The target is a YkgJ family cysteine cluster protein from Helicobacter.

Target sequence: MGFPCTICGACCRNISGVKELAPFDLGNGVCCHLDQKTQRCLIYANRPQICRIDAMYEKVFYKHYSLEEFYALNIEACKILQEKEGVEESLRI

The binder is a nanobody, starting as: QLQLVESGGGLVQAGGSMRLSCAASRNIEHYLLGWHRQAPGKQRELVAKIVFQYSVDADSVKGRFTISRDNTKNTVYLQMNSLKVEDTAVYYCAATNPVRRRRYWGQGTQVTVSS

Modelled complex:
Amino acid sequence: MGFPCTICGACCRNISGVKELAPFDLGNGVCCHLDQKTQRCLIYANRPQICRIDAMYEKVFYKHYSLEEFYALNIEACKILQEKEGVEESLRI
Amino acid sequence: QLQLVESGGGLVQAGGSMRLSCAASRNIEHYLLGWHRQAPGKQRELVAKIVFQYSVDADSVKGRFTISRDNTKNTVYLQMNSLKVEDTAVYYCAATNPVRRRRYWGQGTQVTVSS
């Protein structure tokens, strides 16, 4: 039914390695569209394609992964980032 | 089939910075990408990895190293800051297809940090 994002903001605080997001980087890997108080993306419904897991699957990754495999790999990455950033339990993926 | 060639290593003073590059022979967007290192007498260890659009660093380099990629150049980078003598190692680029359990390695580039 779609990638089960919890809108936790963890990936939005870790964009230093993502060239496509360099214009959004405040200089410390934190996206300028991340609301610091709520830890939510202010443009979530209109995110760049690189941030949209299902869009990226349709663009590139469908040739190389099943949807289930792709989701599992992305969920594991989300869990690592959530642990790193101390995301509250109610938003853990 | 996938070839990876590291460059940018060398001698650097402690506290300094260095950027490693890894040129891939073809498009790498769909691989899991990583940098590993091996110090003399030690096991090879992961330093940083990219899972598609996410990147993480290992605890041993916490906050000092950043992995990145440029898909238009088929290149992976490792930015290393606040270097310590303990960071002295051969650094290897890796690309992994986790479904097929295939991993490709570069030949490595030496990084030596002097005090």

The site combines a largely hydrophobic helical surface, including target Val60, Phe61, Phe70 and Leu73, with loops around target Ser16 and Tyr65. Numbering is sequential along each chain. All structures and binding changes here are computed, not measured. Each mutant is made from, and compared with, the best design so far, called the baseline.

Q: Binder Asn97, in CDR3, has no steady target contact. Would swapping it to Asp hurt binding?

A: No, no real effect is predicted, and the baseline stays. Asp also finds no lasting partner.

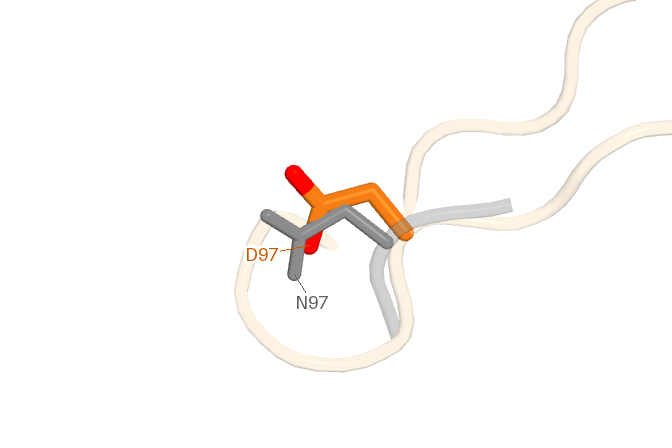
Asn97 to Asp, with the old side chain gray and the new orange; target residues, blue in other close-ups, are too distant to appear. The close-ups each come from a single predicted structure, whose polar contacts are dashed; the discussion ignores those that don't recur across predictions.

Q: Binder Phe52, in CDR2, sits against target Phe61, Tyr65, Phe70 and Leu73. What's the verdict on Phe52 to Leu?

A: Unfavorable: weaker predicted binding. Leu keeps target Phe61 but trades the others for Ile50 and Met56. This aromatic patch probably suits a broad ring better.

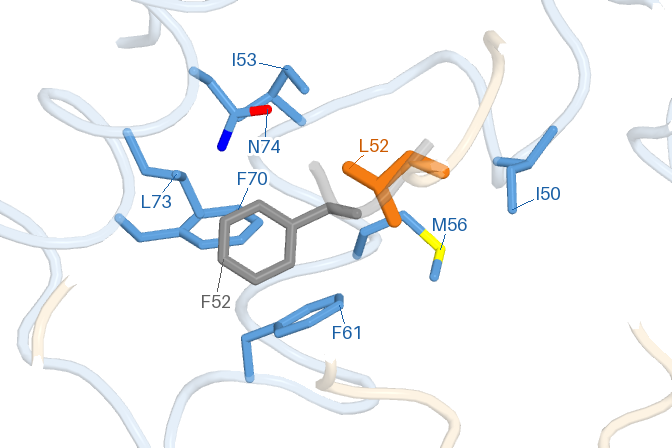
Phe52 to Leu, among target Ile50, Met56, Phe61 and Phe70.

Q: Binder Val99, in CDR3, rests on target Tyr65 and Glu69. In what direction, if any, would Val99 to Lys move binding?

A: Predicted binding stays put, as does the baseline. Lys only grazes target His64, but new CDR2 contacts with target Leu73 and Asn74 may compensate.

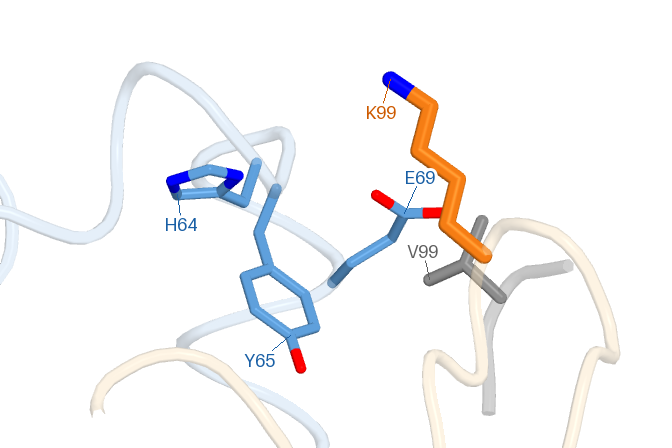
Val99 to Lys, near target His64, Tyr65 and Glu69.

Q: Binder Glu29, in CDR1, leans on target Val60. Does the Glu29 to Asp mutant outperform the baseline?

A: No, it is predicted to underperform badly. Asp keeps the charge but only brushes target Val60 and Phe61, suggesting that reach matters.

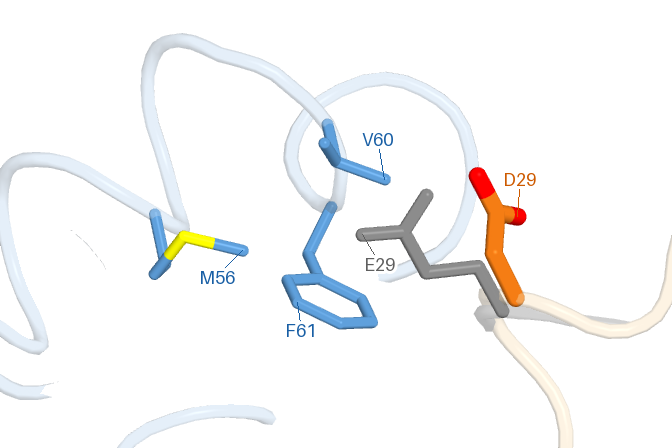
Glu29 to Asp, beside target Met56, Val60 and Phe61.

Q: Binder Ser55, in CDR2, skims target Asn14, Gly17 and Leu81. Is Ser55 to Thr enhancing, neutral or detrimental?

A: Enhancing, by prediction, and this becomes the baseline. Thr hydrogen-bonds to the backbone of target Ser16. Its extra methyl may hold the hydroxyl in position.

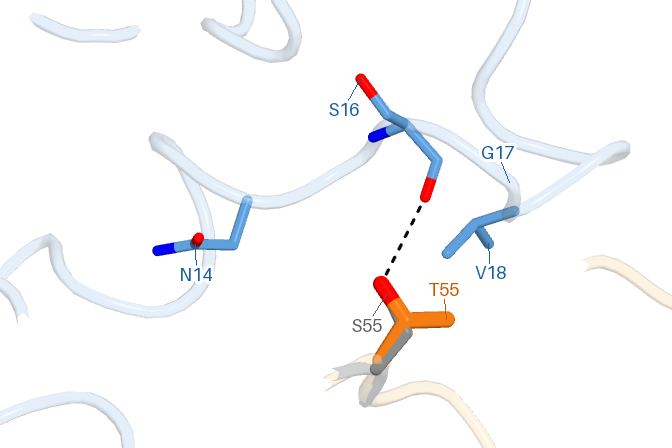
Ser55 to Thr, beside target Asn14, Ser16 and Gly17.

Q: Would swapping binder Glu29, which contacts target Val60, to Phe hurt binding?

A: Yes, it's predicted to hurt. The ring contacts target Met56, Val60 and Phe61, but added hydrophobic contact apparently cannot replace a long, charged side chain.

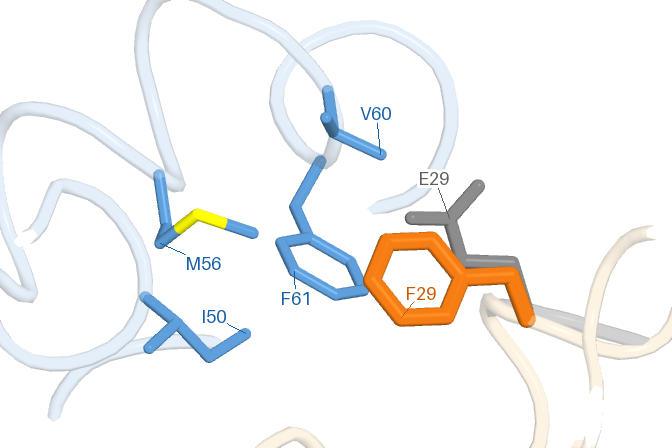
Glu29 to Phe, against target Met56, Val60 and Phe61.

Q: Binder Val51, in CDR2, touches target Ala77. What's the verdict on Val51 to Ala?

A: Favorable: stronger predicted binding, so Ala51 joins Thr55 in the baseline. Ala has no steady contact itself, but binder Phe52 shifts from target Tyr65 and Leu73 to Ile53 and Met56. A smaller neighbor may let the ring settle better.

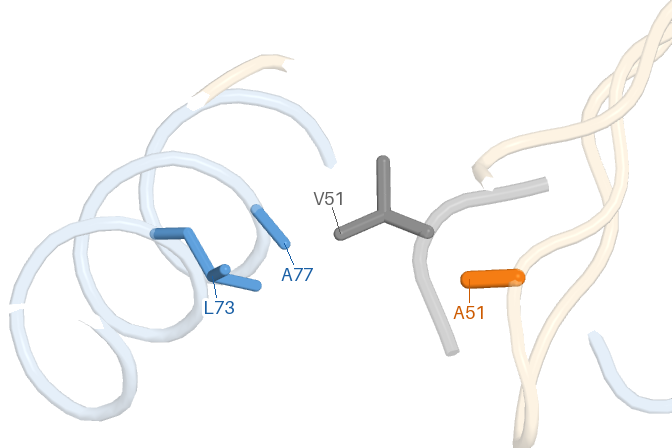
Val51 to Ala, near target Leu73 and Ala77.

Q: Binder Thr55 nestles against target Ser16, hydrogen-bonds to its backbone, and pairs backbone to backbone with target Asn14. Which way, if any, would Thr55 to His move binding?

A: Sharply downward, in the prediction. The mutant has no reliable bound arrangement, perhaps because the ring crowds the target loop.

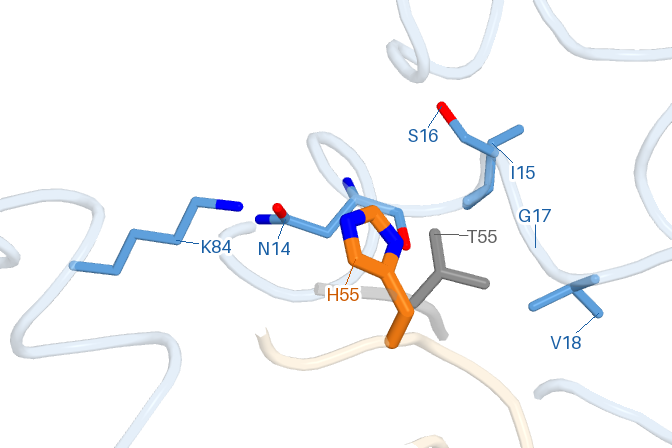
Thr55 to His, near target Asn14 through Val18 and Lys84.

Q: Binder Thr55 grips target Asn14 and Ser16. Is it correct that Thr55 to Glu outperforms the baseline?

A: No, predicted binding is far weaker, and the binder's placement is uncertain. Glu is longer and lacks a hydroxyl donor, so it probably cannot copy Thr's bonding.

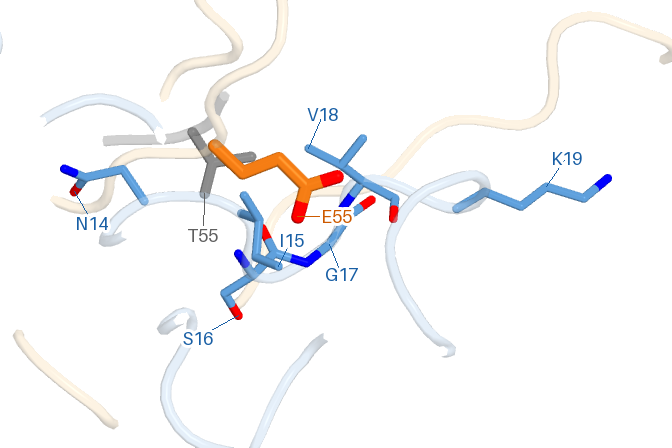
Thr55 to Glu, overlaid on the baseline pose beside target Asn14 through Lys19.

Q: Binder Asn97 now lies against target Tyr65. How would you classify Asn97 to Asp on this baseline?

A: Enhancing, by prediction, and Asp97 is carried forward. It adds a hydrogen bond to target Tyr65. Binder Glu29 gains a salt bridge to target Lys63, and binder Glu29 and His30 both bond to target His64, though His30 loses its backbone bond to Tyr65. The same swap was neutral earlier, so the intervening swaps may have brought this position within reach.

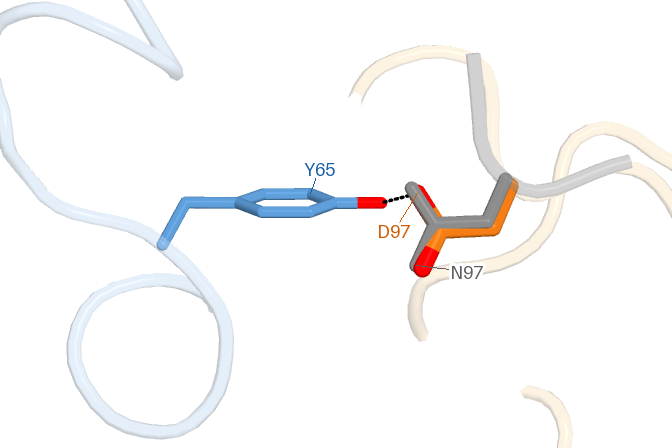
Asn97 to Asp, beside target Tyr65.

Q: Would swapping binder Thr55, bonded to target Asn14 and Ser16, to Arg hurt binding?

A: Yes, it's predicted to hurt greatly, and no dependable pose emerges. With His, Glu and Arg all faring poorly, size seems a likelier cause than charge.

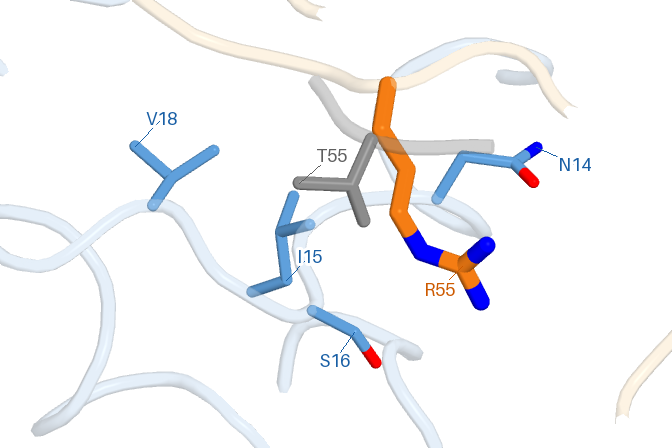
Thr55 to Arg, near target Asn14, Ile15, Ser16 and Val18.

Q: Binder Glu29 now engages target Val60, Lys63 and His64. What's the verdict on Glu29 to Met?

A: Unfavorable: much weaker predicted binding. Met keeps the contact with target Val60 but loses the salt bridge and hydrogen bond, so length without the carboxylate appears insufficient.

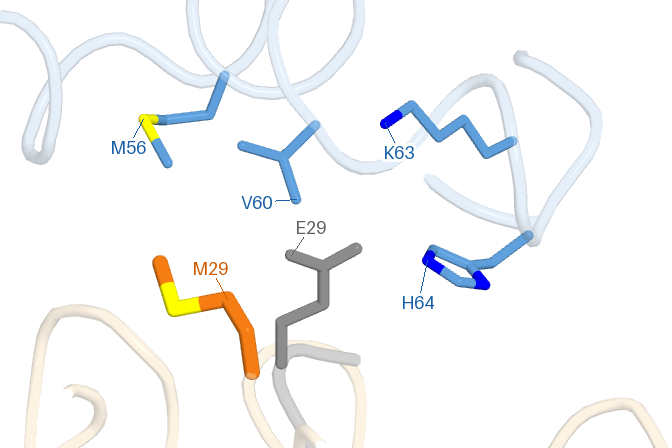
Glu29 to Met, near target Val60, Lys63 and His64.

Q: Binder Arg100, in CDR3, hydrogen-bonds to the backbone of target His64 and lies against Tyr65. Where, if anywhere, would Arg100 to Met move binding?

A: Steeply downward, as modelled, with no trustworthy pose. Met's side chain cannot donate a hydrogen bond, which may explain the loss.

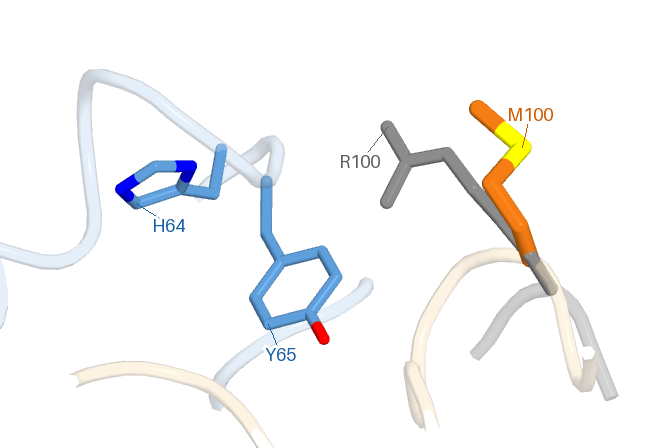
Arg100 to Met, overlaid on the baseline pose beside target His64 and Tyr65.

Q: Binder Val99 now touches target Tyr65, Glu69 and Leu73. Does Val99 to Lys outperform this baseline?

A: No, its predicted binding falls far short. Lys rests on target His64 instead, while binder Glu29 loses its salt bridge and Asp97 its hydrogen bond. This once-tolerated swap probably has more to disrupt now.

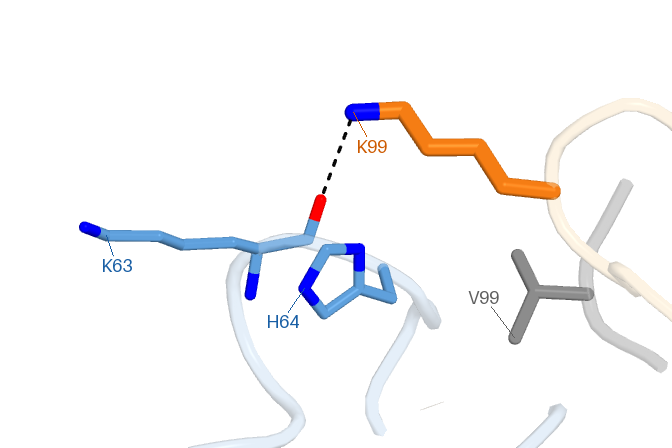
Val99 to Lys near target Lys63 and His64, with the old binder overlaid on the new pose.

Q: Binder Arg100 holds target His64 and Tyr65. Is Arg100 to Trp enhancing, neutral or detrimental?

A: Strongly detrimental, by prediction, and the pose is unresolved. Like Met, Trp offers hydrophobic surface but presumably cannot stand in for Arg's charged, hydrogen-bonding tip.

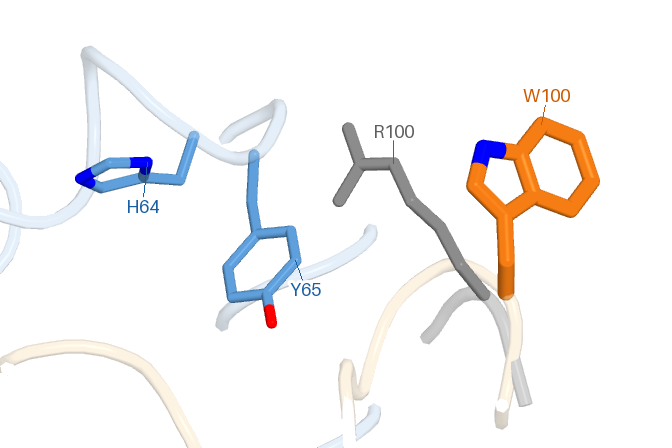
Arg100 to Trp, overlaid on the baseline pose beside target His64 and Tyr65.

Q: Binder Ile50, in CDR2, just grazes target Gly17. Would Ile50 to Tyr hurt binding?

A: Yes, a large loss is predicted. Tyr only brushes target Gly17, Val18 and Glu20, while CDR1 loses its bonds to target Lys63 and His64. The added bulk may shift the whole binder.

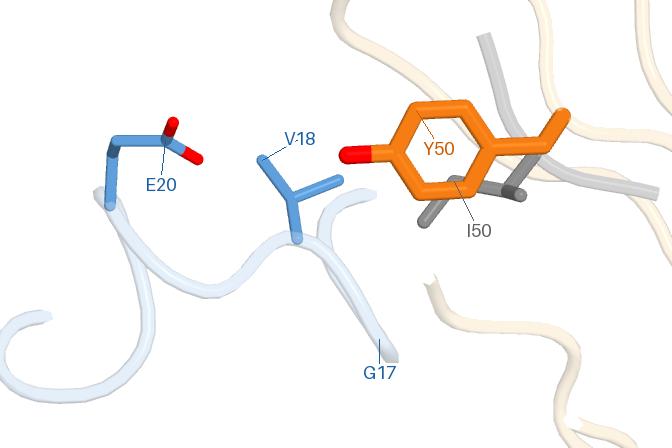
Binder Ile50 to Tyr, near target Gly17, Val18 and Glu20.

Q: Binder Asp97 touches and hydrogen-bonds to target Tyr65. What's the verdict on Asp97 to Val?

A: Unfavorable: far weaker predicted binding, without a settled pose. Val's side chain cannot accept that hydrogen bond, which may undo the surrounding polar network.

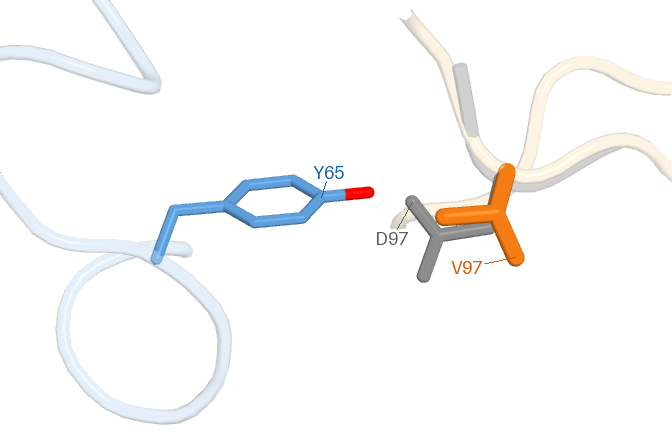
Asp97 to Val, overlaid on the baseline pose beside target Tyr65.

Q: Binder Gln53, in CDR2, lightly touches target residues including Val18, Ile50, Ile53 and Asn74. In what direction, if any, would Gln53 to Pro move binding?

A: Far downward, in the prediction, and the binder cannot be placed reliably. Such faint contacts hardly explain this; proline's constrained backbone may distort CDR2.

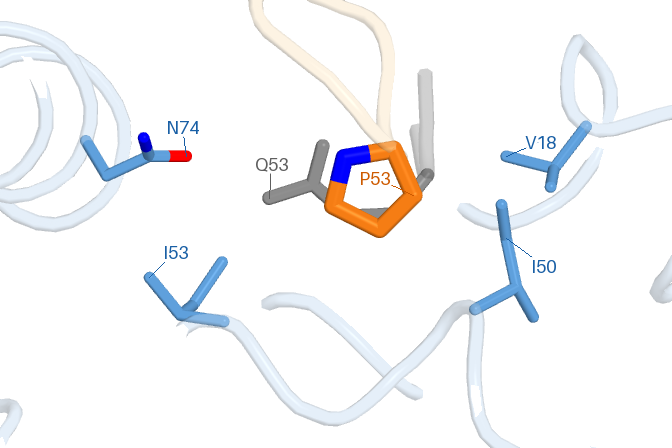
Gln53 to Pro, among target Val18, Ile50, Ile53 and Asn74.

Q: Binder Tyr54, in CDR2, presses against target Asn14, Ala77 and Leu81. Is it correct that Tyr54 to Gln outperforms the baseline?

A: No, it is predicted to bind far more weakly, with no convincing pose. Gln probably cannot cover the nonpolar helix surface as the ring does.

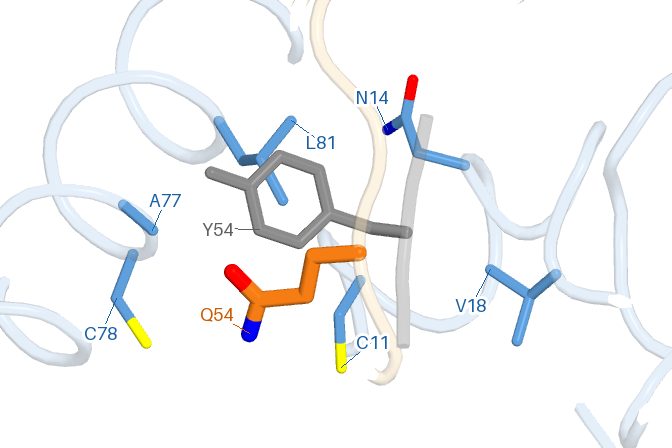
Tyr54 to Gln, among target Asn14, Ala77 and Leu81.

The best design carries Val51 to Ala, Ser55 to Thr and Asn97 to Asp, and is predicted to bind far better than the start.

Its sequence: QLQLVESGGGLVQAGGSMRLSCAASRNIEHYLLGWHRQAPGKQRELVAKIAFQYTVDADSVKGRFTISRDNTKNTVYLQMNSLKVEDTAVYYCAATDPVRRRRYWGQGTQVTVSS

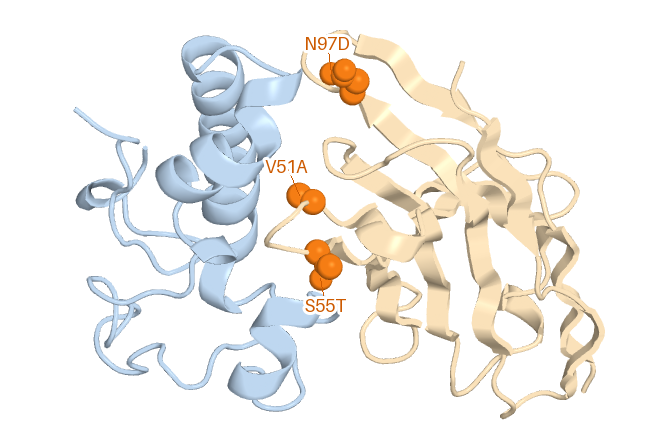
The final complex, with the target pale blue, the binder pale orange and the changed side chains as orange spheres.

Against this target, the predictions favor aromatic rings flanked by small residues in CDR2. Binder Phe52 covers target Ile53, Met56, Phe61 and Phe70, and binder Tyr54 covers target Asn14, Ala77 and Leu81. On either side, binder Ala51 seems to leave room, and Thr55 bonds to the target's loop backbone.

They also favor a polar network around target Lys63, His64 and Tyr65. The binder supplies it with a long acid at 29, His30, a hydrogen-bond acceptor such as Asp at 97, and Arg at 100, alongside compact, hydrophobic Val99.

They disfavor large side chains at binder position 55, Tyr at 50, Pro at 53, and loss of either ring. Hydrophobic replacements at 29, 97 or 100 also fare poorly, as do a shorter acid at 29 and, once the polar network has formed, Lys at 99.